Target, a bacterial YwbE family protein: MDGTKRADIEPGKKVKVVQKQDQPSGKLTEGVVKDILTNSKSHHHGIKVRLESGIVGRVKEIEN

Starting antibody Fv, with heavy and light chains each numbered sequentially: VH: QVQLVQSGAEMKKPGASVKVSCKASGYTFTAASIHWVRQAPGQGLEWMGWIYPLDGKTNYAQKFQDWVTMTRDTSINTAYMELRLRSDDTAVYYCARTDPYPDNTIFEDWGQGTLVTVSS VL: DIQMTQSPSFLSASVGDRVTITCRASQGINNYLAWYQQKPGKAPKLLIYAASTLQRGVPSRFGGSGSGTEFTLTISSLQPEDFATYYCQQSYDEPLTFGPGTKVEIK

Predicted structure:
């Protein structure tokens, strides 16, 4: 799943995010969702989350 | 200073296609999506969809799903919108850039618009 | 889809007047609302985002308020350069949708 819909994301899910500085390259950072920061129903760049590591990024991949 | 420069006006017949270009400068082209918005003469703004230049992913408004194709060429920082024209598709077609990081999807930078006239 | 309406469709006002334009969403959109100004022959210009945040470089006479389903754009003292059409736009969900516009003309 591509992380553009808020309903597909919940705390504890393993995800890959793109951080702000990584938007041009598309570099992905892996982690576990702590907080969901985007309050809209969808976002075309991906729902913004905070990982348990403290890293903030937009979800590009949702893992099992 | 972000700039979006679009190709010139087009006159077409129903059933033809038009391909409007949008050349981006002043930012990293792969870092932000390009949206296409049209405006029929004397009418309001209608969102058509977006393309994400990094991977070429698109999403189209349902109305345009079978009629529009959005593409890009990252080697020349250019987005394209191709539309199979019907008689009611006369409009100014805009490209617009969004910053990916604000949660609001807002159109901070717009191209100058491209008039596409579909003659009967 | 989220339908956006605006009122009035048209208003006539004098320089110096306070102008208020309203925008209504068919469902709750939190603060995911932007306002644009468009002059004839020009692309729209962003004025306000997140319902009430003034875009950089926009005069302070413009203000926005509201949340949920009802929003206002206010021009506290109308200037000659403010005669234009104003659009609201929601970004809560796709398809992104605009209000039908409010044309502001000189009396």

All structures and effects described here are computed predictions, and real binding may differ.

## Trial 1

Heavy Thr98 hydrogen-bonds to target His44, and the heavy Pro102 backbone to target His43 and Arg58. Light Tyr32 lies against target Asn39 and Ser40, while light Asp93 forms a salt bridge with target Lys41. Do heavy T98A/P102I and light Y32F/D93L together improve binding or impair it?

Prediction: They impair it greatly. The variant cannot be placed reliably on the target. Losing several polar groups is a plausible cause, but no single edit can be blamed.

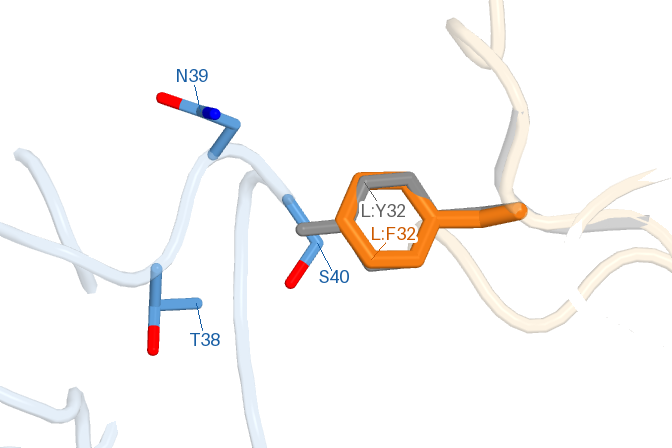
Light Y32F near target Thr38, Asn39 and Ser40, overlaid on the earlier pose, with the old side chain gray, the new one orange and target residues blue. Here and below, any dashes link polar atoms that lie close in one sampled model; a bond that most other predictions lack is treated as absent in the text.

## Trial 2

The template, meaning the best design so far, is still the starting antibody. Its light Asp93, in CDR-L3, pairs with target Lys41 and hydrogen-bonds to target Ser42. Does light D93H send binding up, down or nowhere?

Prediction: Far down. No dependable pose emerges. Histidine, like the earlier leucine, offers the lysine no negative charge, which suggests that the salt bridge matters.

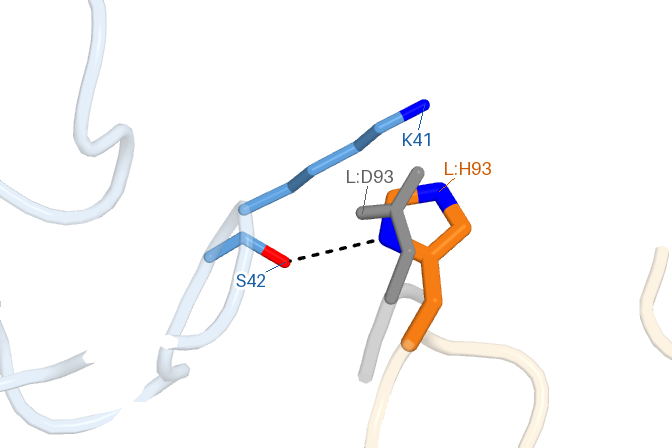
Light D93H near target Lys41 and Ser42.

## Trial 3

Heavy Ala31 touches target Gln23 and Pro24, heavy Pro100 meets target Gln23, His45 and Arg58, and heavy Thr105 rests on target His44. Light Tyr32 covers target Asn39 and Ser40. Is binding preserved with heavy A31D/P100M/T105D and light Y32W?

Prediction: No, it is sharply reduced. The binder's position becomes uncertain. Added charge or added bulk could be responsible, and this trial cannot separate them.

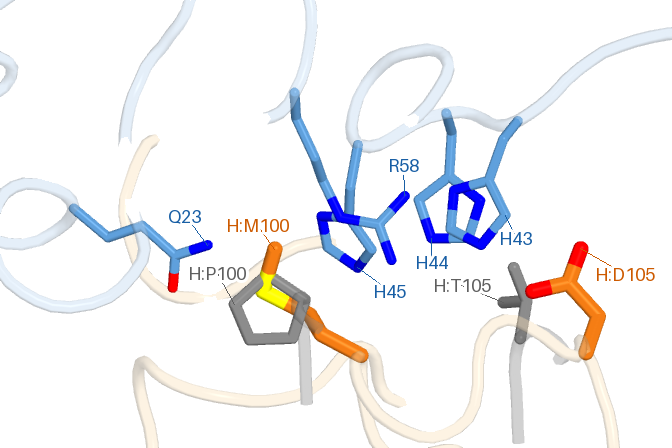
Heavy P100M/T105D near target Gln23, His43, His44, His45 and Arg58.

## Trial 4

Heavy Ala31, in CDR-H1, sets its methyl group against Gln23 and Pro24 in a target helix. Does heavy A31D alone make the binder less effective?

Prediction: Yes, far less effective. There is no trustworthy pose to inspect, but a carboxylate probably fits poorly against a proline ring. This edit could by itself account for the loss in Trial 3.

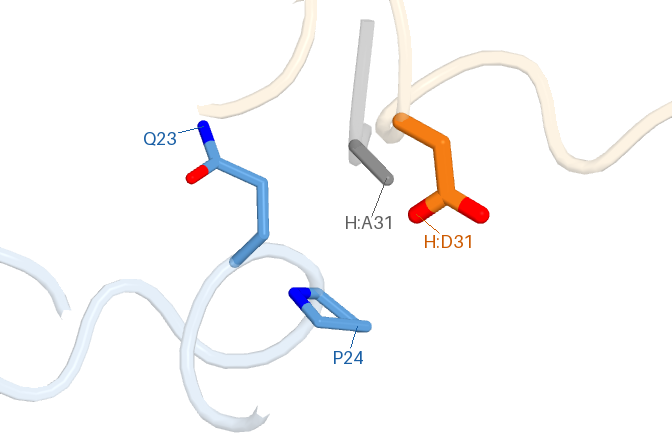
Heavy A31D near target Gln23 and Pro24.

## Trial 5

Heavy His35, in CDR-H1, presses against target His44 and hydrogen-bonds to it. What does heavy H35I do to binding?

Prediction: It leaves binding about the same. Isoleucine only grazes His44, so the original contact appears dispensable, perhaps because heavy Ser33, Trp50 and Thr98 also meet that histidine in the template. The edit is not carried forward.

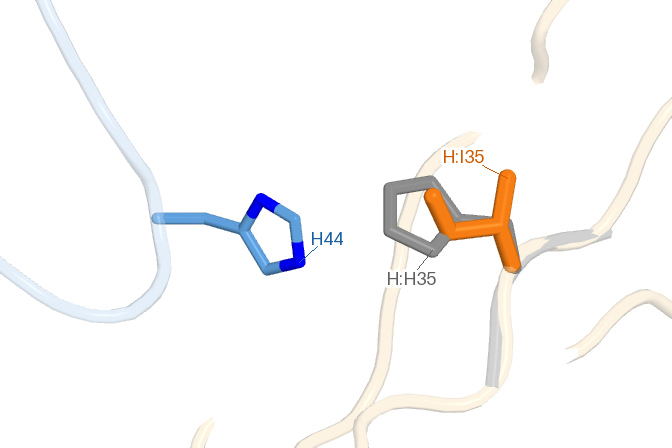
Heavy H35I near target His44.

## Trial 6

Light Tyr92, in CDR-L3, lies across target Ser40 and Lys41 and forms backbone hydrogen bonds with target Lys41 and Ser42. Would light Y92T strengthen or weaken the antibody's hold on the target?

Prediction: It would weaken it. The pose is unresolved. Threonine has the same backbone groups, so the likelier loss is the broad ring that covers this target loop.

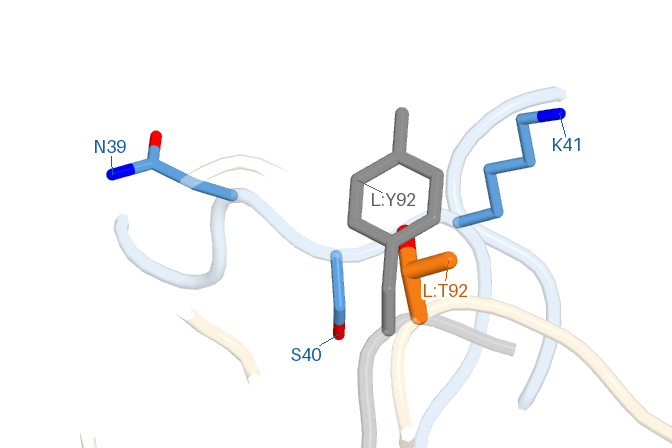
Light Y92T near target Asn39, Ser40 and Lys41.

## Trial 7

Heavy Leu54 skims the target from Gln23 to Gly26. Heavy Tyr101 leans on target Lys20 and bonds through its backbone to target Lys48 and Arg58. Light Tyr32 and Tyr92 line the target loop around Ser40. How do heavy L54E/Y101D and light Y32F/Y92S together affect binding?

Prediction: They impair it. No reliable pose is found. Losing the rings at heavy 101 and light 92 may outweigh any attraction between the new acids and this basic surface, though no edit is isolated.

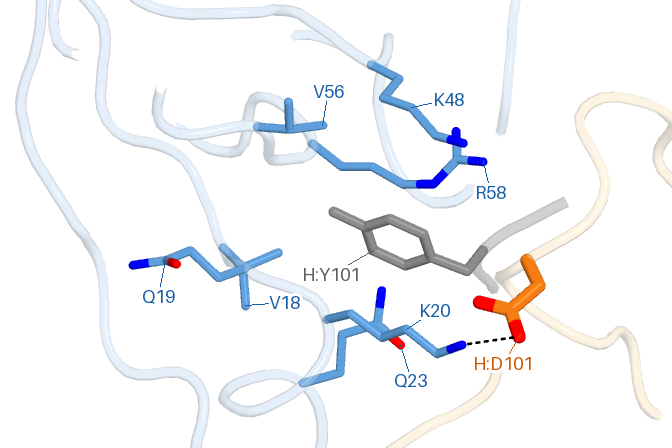
Heavy Y101D near target Lys20, Lys48 and Arg58.

## Trial 8

Light Tyr32, in CDR-L1, rests on target Asn39 and Ser40 and hydrogen-bonds to their backbone. With light Y32N, is binding up, down or flat?

Prediction: Up. Asn32 hydrogen-bonds to Asn39 and stays against Ser40, while light Asn30 and Asn31 gain hydrogen bonds to Asn39. Heavy Asp103 leaves target Thr38 and gains a salt bridge with target Lys48. The smaller amide probably lets CDR-L1 settle closer to this polar loop. The variant becomes the template.

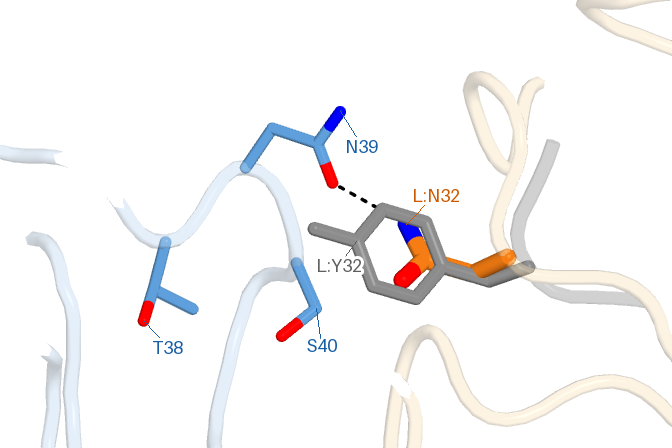
Light Y32N near target Thr38, Asn39 and Ser40.

## Trial 9

Heavy Ser33, in CDR-H1, hydrogen-bonds to target His44 and, through its backbone, to target His45. Is binding preserved with heavy S33D?

Prediction: Preserved and improved. Asp33 lies against both histidines and hydrogen-bonds to each, although heavy Thr28 and Thr30 lose touch with target Pro24. A carboxylate is a strong hydrogen-bond acceptor and should suit histidines, especially if they carry some positive charge. The edit joins the template.

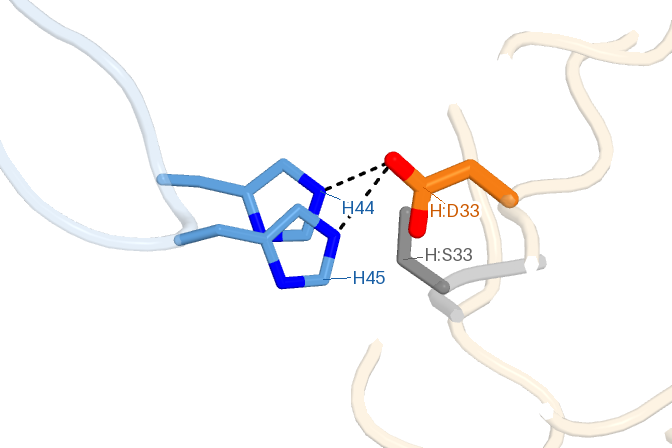
Heavy S33D near target His44 and His45.

## Trial 10

In CDR-H3, heavy Pro100 touches target His45, heavy Tyr101 lies against target Lys20 and Lys48, and heavy Thr105 brushes target His43. The backbone from heavy Pro100 to Pro102 bonds to target Arg58. Does heavy P100Y/Y101F/P102S/T105E make the binder less effective?

Prediction: No, more effective. Tyr100 spreads over target Gln23, His45 and Arg58 and hydrogen-bonds to target Lys60. Phe101 contacts target Gln19, Lys20, Lys48, Gly57 and Arg58. Ser102 keeps the backbone bond to Arg58, and Glu105 makes only glancing contact. Heavy Asp103 trades its salt bridge with Arg58 for one with Lys48.

The rings plausibly help by covering the long hydrocarbon stems of lysine and arginine, but the gain belongs to the set as a whole. All four edits enter the template.

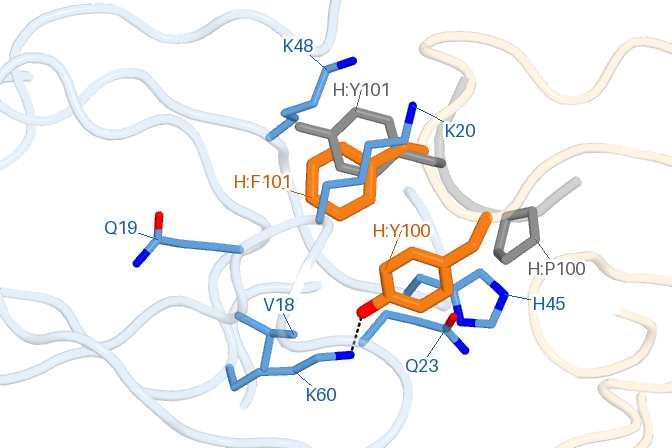
Heavy P100Y/Y101F near target Gln19, Lys20, Gln23, His45, Lys48 and Lys60.

## Trial 11

Heavy Phe101 sits among target Gln19, Lys20, Lys48, Gly57 and Arg58. What does heavy F101L do to binding?

Prediction: It impairs binding. Leucine's packing is confined to Lys20, and heavy Tyr100 loses its hydrogen bond to target Lys60. Hydrophobicity alone seems insufficient here: a flat ring covers more surface and may also steady its neighbor. The template keeps Phe101.

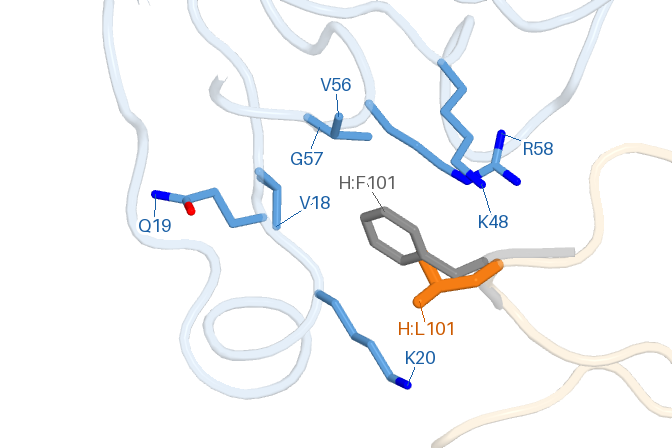
Heavy F101L near target Gln19, Lys20, Lys48, Gly57 and Arg58.

## Trial 12

Heavy Tyr100 lies over target Gln23, His45 and Arg58, and its hydroxyl reaches target Lys60. With heavy Y100H, would the antibody grip the target more tightly or less?

Prediction: Less tightly. Histidine gains hydrogen bonds to Gln23 and His45 but gives up the packing against Arg58 and the bond to Lys60. Tyrosine's longer reach appears to be worth more than those new bonds, and it stays in the template.

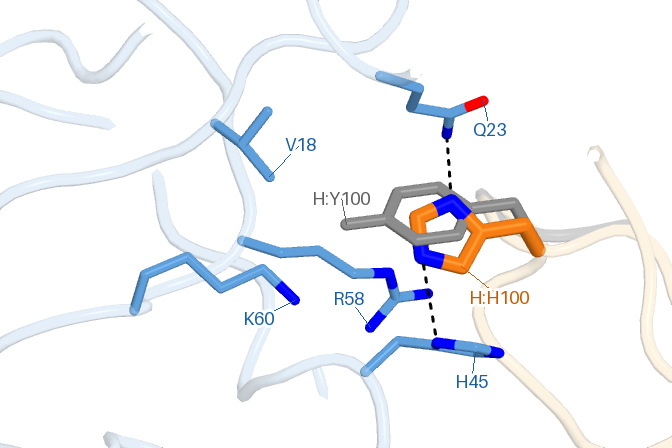
Heavy Y100H near target Gln23, His45, Arg58 and Lys60.

## Trial 13

Heavy Trp50, in CDR-H2, sits against target His44. Does heavy W50E improve binding or impair it?

Prediction: It impairs it. Glutamate still touches His44 and even adds a hydrogen bond. That probably cannot replace the broad indole surface, and another acid close to heavy Asp33 may be costly to bury. Trp50 is retained.

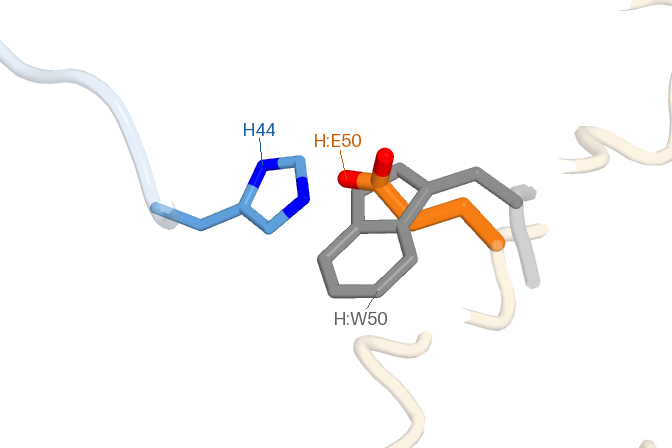
Heavy W50E near target His44.

## Trial 14

Heavy Asp33 hydrogen-bonds to target His44 and His45 and nestles against the latter. Does heavy D33Q send binding up, down or nowhere?

Prediction: Far down. Glutamine bonds to and touches His44 but loses His45. It is both longer than aspartate and neutral, so either shape or charge could explain the drop.

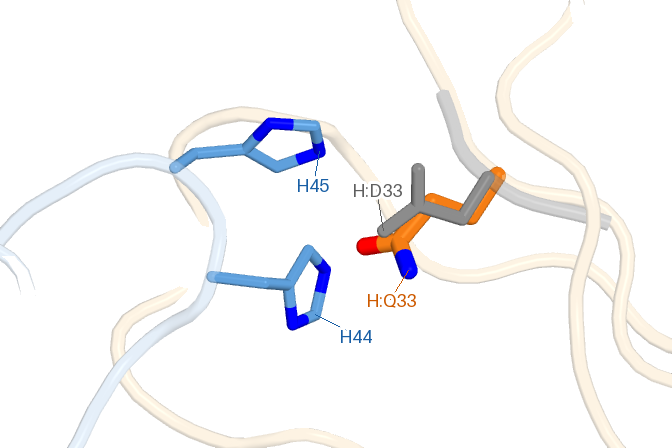
Heavy D33Q near target His44 and His45.

## Trial 15

The template still has heavy Asp33 bridging target His44 and His45. Is binding preserved with heavy D33N, which swaps the acid for an amide of nearly the same shape?

Prediction: No, it is greatly reduced. Asparagine keeps only a hydrogen bond to His45. Since its size is almost unchanged, the carboxylate itself, with its charge and paired acceptor oxygens, is probably what this site favors. Asp33 stays.

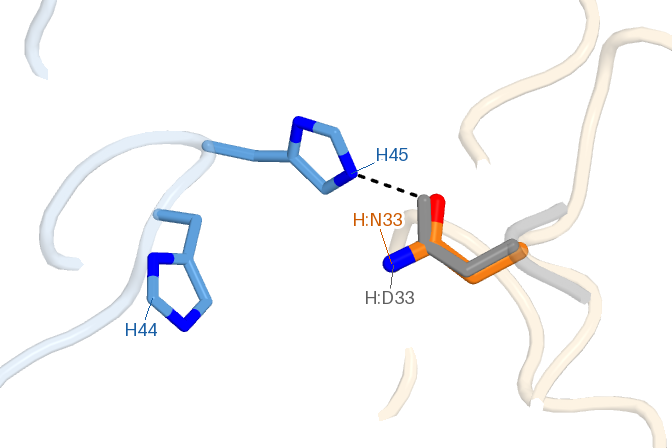
Heavy D33N near target His44 and His45.

## Trial 16

Heavy Ala31 now only grazes target Gln23, and heavy Asp33 holds target His44 and His45. Heavy Tyr100 and Phe101 cover the target patch around Lys20, Arg58 and Lys60. Does heavy A31D/D33S/Y100P/F101Y make the binder less effective?

Prediction: Yes, far less effective. Asp31 makes little contact, while Ser33 still bonds to both histidines. Pro100 loses target Gln23 and Lys60, and Tyr101 bonds to the target Lys20 backbone but no longer packs against Lys48, Gly57 or Arg58. Reduced coverage, the missing charge at heavy 33 and the previously unfavorable A31D may all contribute. None of the edits is kept.

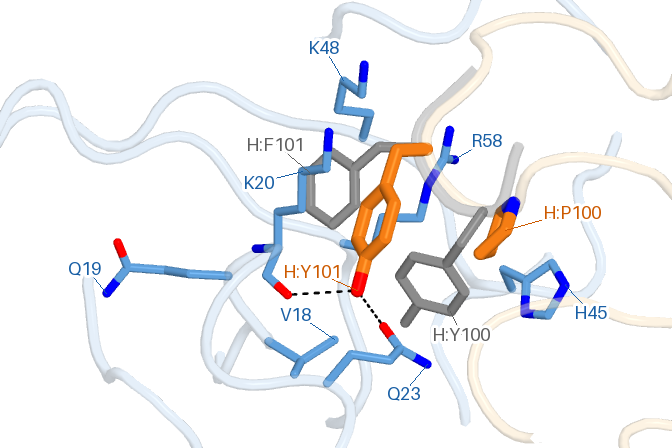
Heavy Y100P/F101Y near target Lys20, Gln23, His45, Lys48 and Arg58.

## Trial 17

Heavy Asp33 bridges target His44 and His45, the heavy Ser102 backbone bonds to target Arg58, and heavy Glu105 skims target His43 and His44. Light Asn32 meets target Asn39 and Ser40. What do heavy D33S/S102P/E105V and light N32Y together do to binding?

Prediction: They impair it severely. Ser33 bonds to both histidines, Pro102 adds a backbone bond to His43, Val105 settles against His43 and His44, and Tyr32 covers Asn39 and Ser40. These local contacts do not explain the drop. Elsewhere, heavy Asp103 loses target Lys48 and light Asn31 loses target Asn39. Undoing the favorable edits at heavy 33 and light 32 is a likely contributor, though neither is isolated here. The template is unchanged.

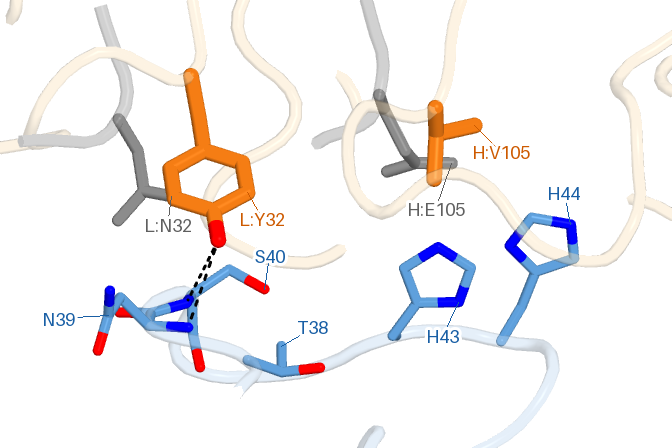
Heavy E105V and light N32Y near target Asn39, Ser40, His43 and His44.

## What the target favors

The best design comes from Trial 10 and carries heavy S33D/P100Y/Y101F/P102S/T105E and light Y32N. It is predicted to bind far better than the starting antibody, with a confidently modelled interface.

Its sequence: VH: QVQLVQSGAEMKKPGASVKVSCKASGYTFTAADIHWVRQAPGQGLEWMGWIYPLDGKTNYAQKFQDWVTMTRDTSINTAYMELRLRSDDTAVYYCARTDYFSDNEIFEDWGQGTLVTVSS VL: DIQMTQSPSFLSASVGDRVTITCRASQGINNNLAWYQQKPGKAPKLLIYAASTLQRGVPSRFGGSGSGTEFTLTISSLQPEDFATYYCQQSYDEPLTFGPGTKVEIK

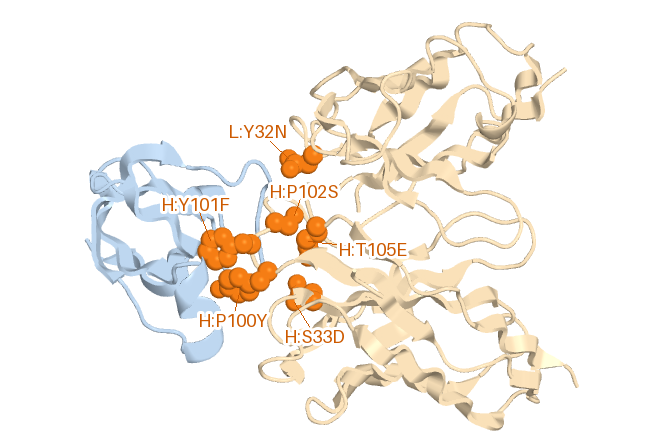
The whole final complex, with the target pale blue, the binder pale orange and side chains that differ from the start as orange spheres.

At target His44 and His45, the predictions favor a short acid at heavy 33, supported by the rings of heavy Trp50 and Tyr52. On the basic patch formed by target Lys20, Lys48, Arg58 and Lys60, they favor tyrosine at heavy 100 and an aromatic ring at heavy 101, with CDR-H3 backbone bonds and the heavy Asp103 salt bridge alongside. Along the target loop from Asn39 to Ser42, they favor a small amide at light 32, a ring at light 92 and an acid at light 93 facing Lys41. Heavy 35 tolerates isoleucine, and the separate value of heavy Ser102 and Glu105 is unknown.

The predictions argue against neutralizing heavy Asp33 or light Asp93, and against shrinking the rings at heavy 50, 100 and 101 or light 92, even when that adds a hydrogen bond. They also disfavor acids at heavy 31 and 50: despite the target's many basic residues, negative charge appears to help only where it has a well-placed partner.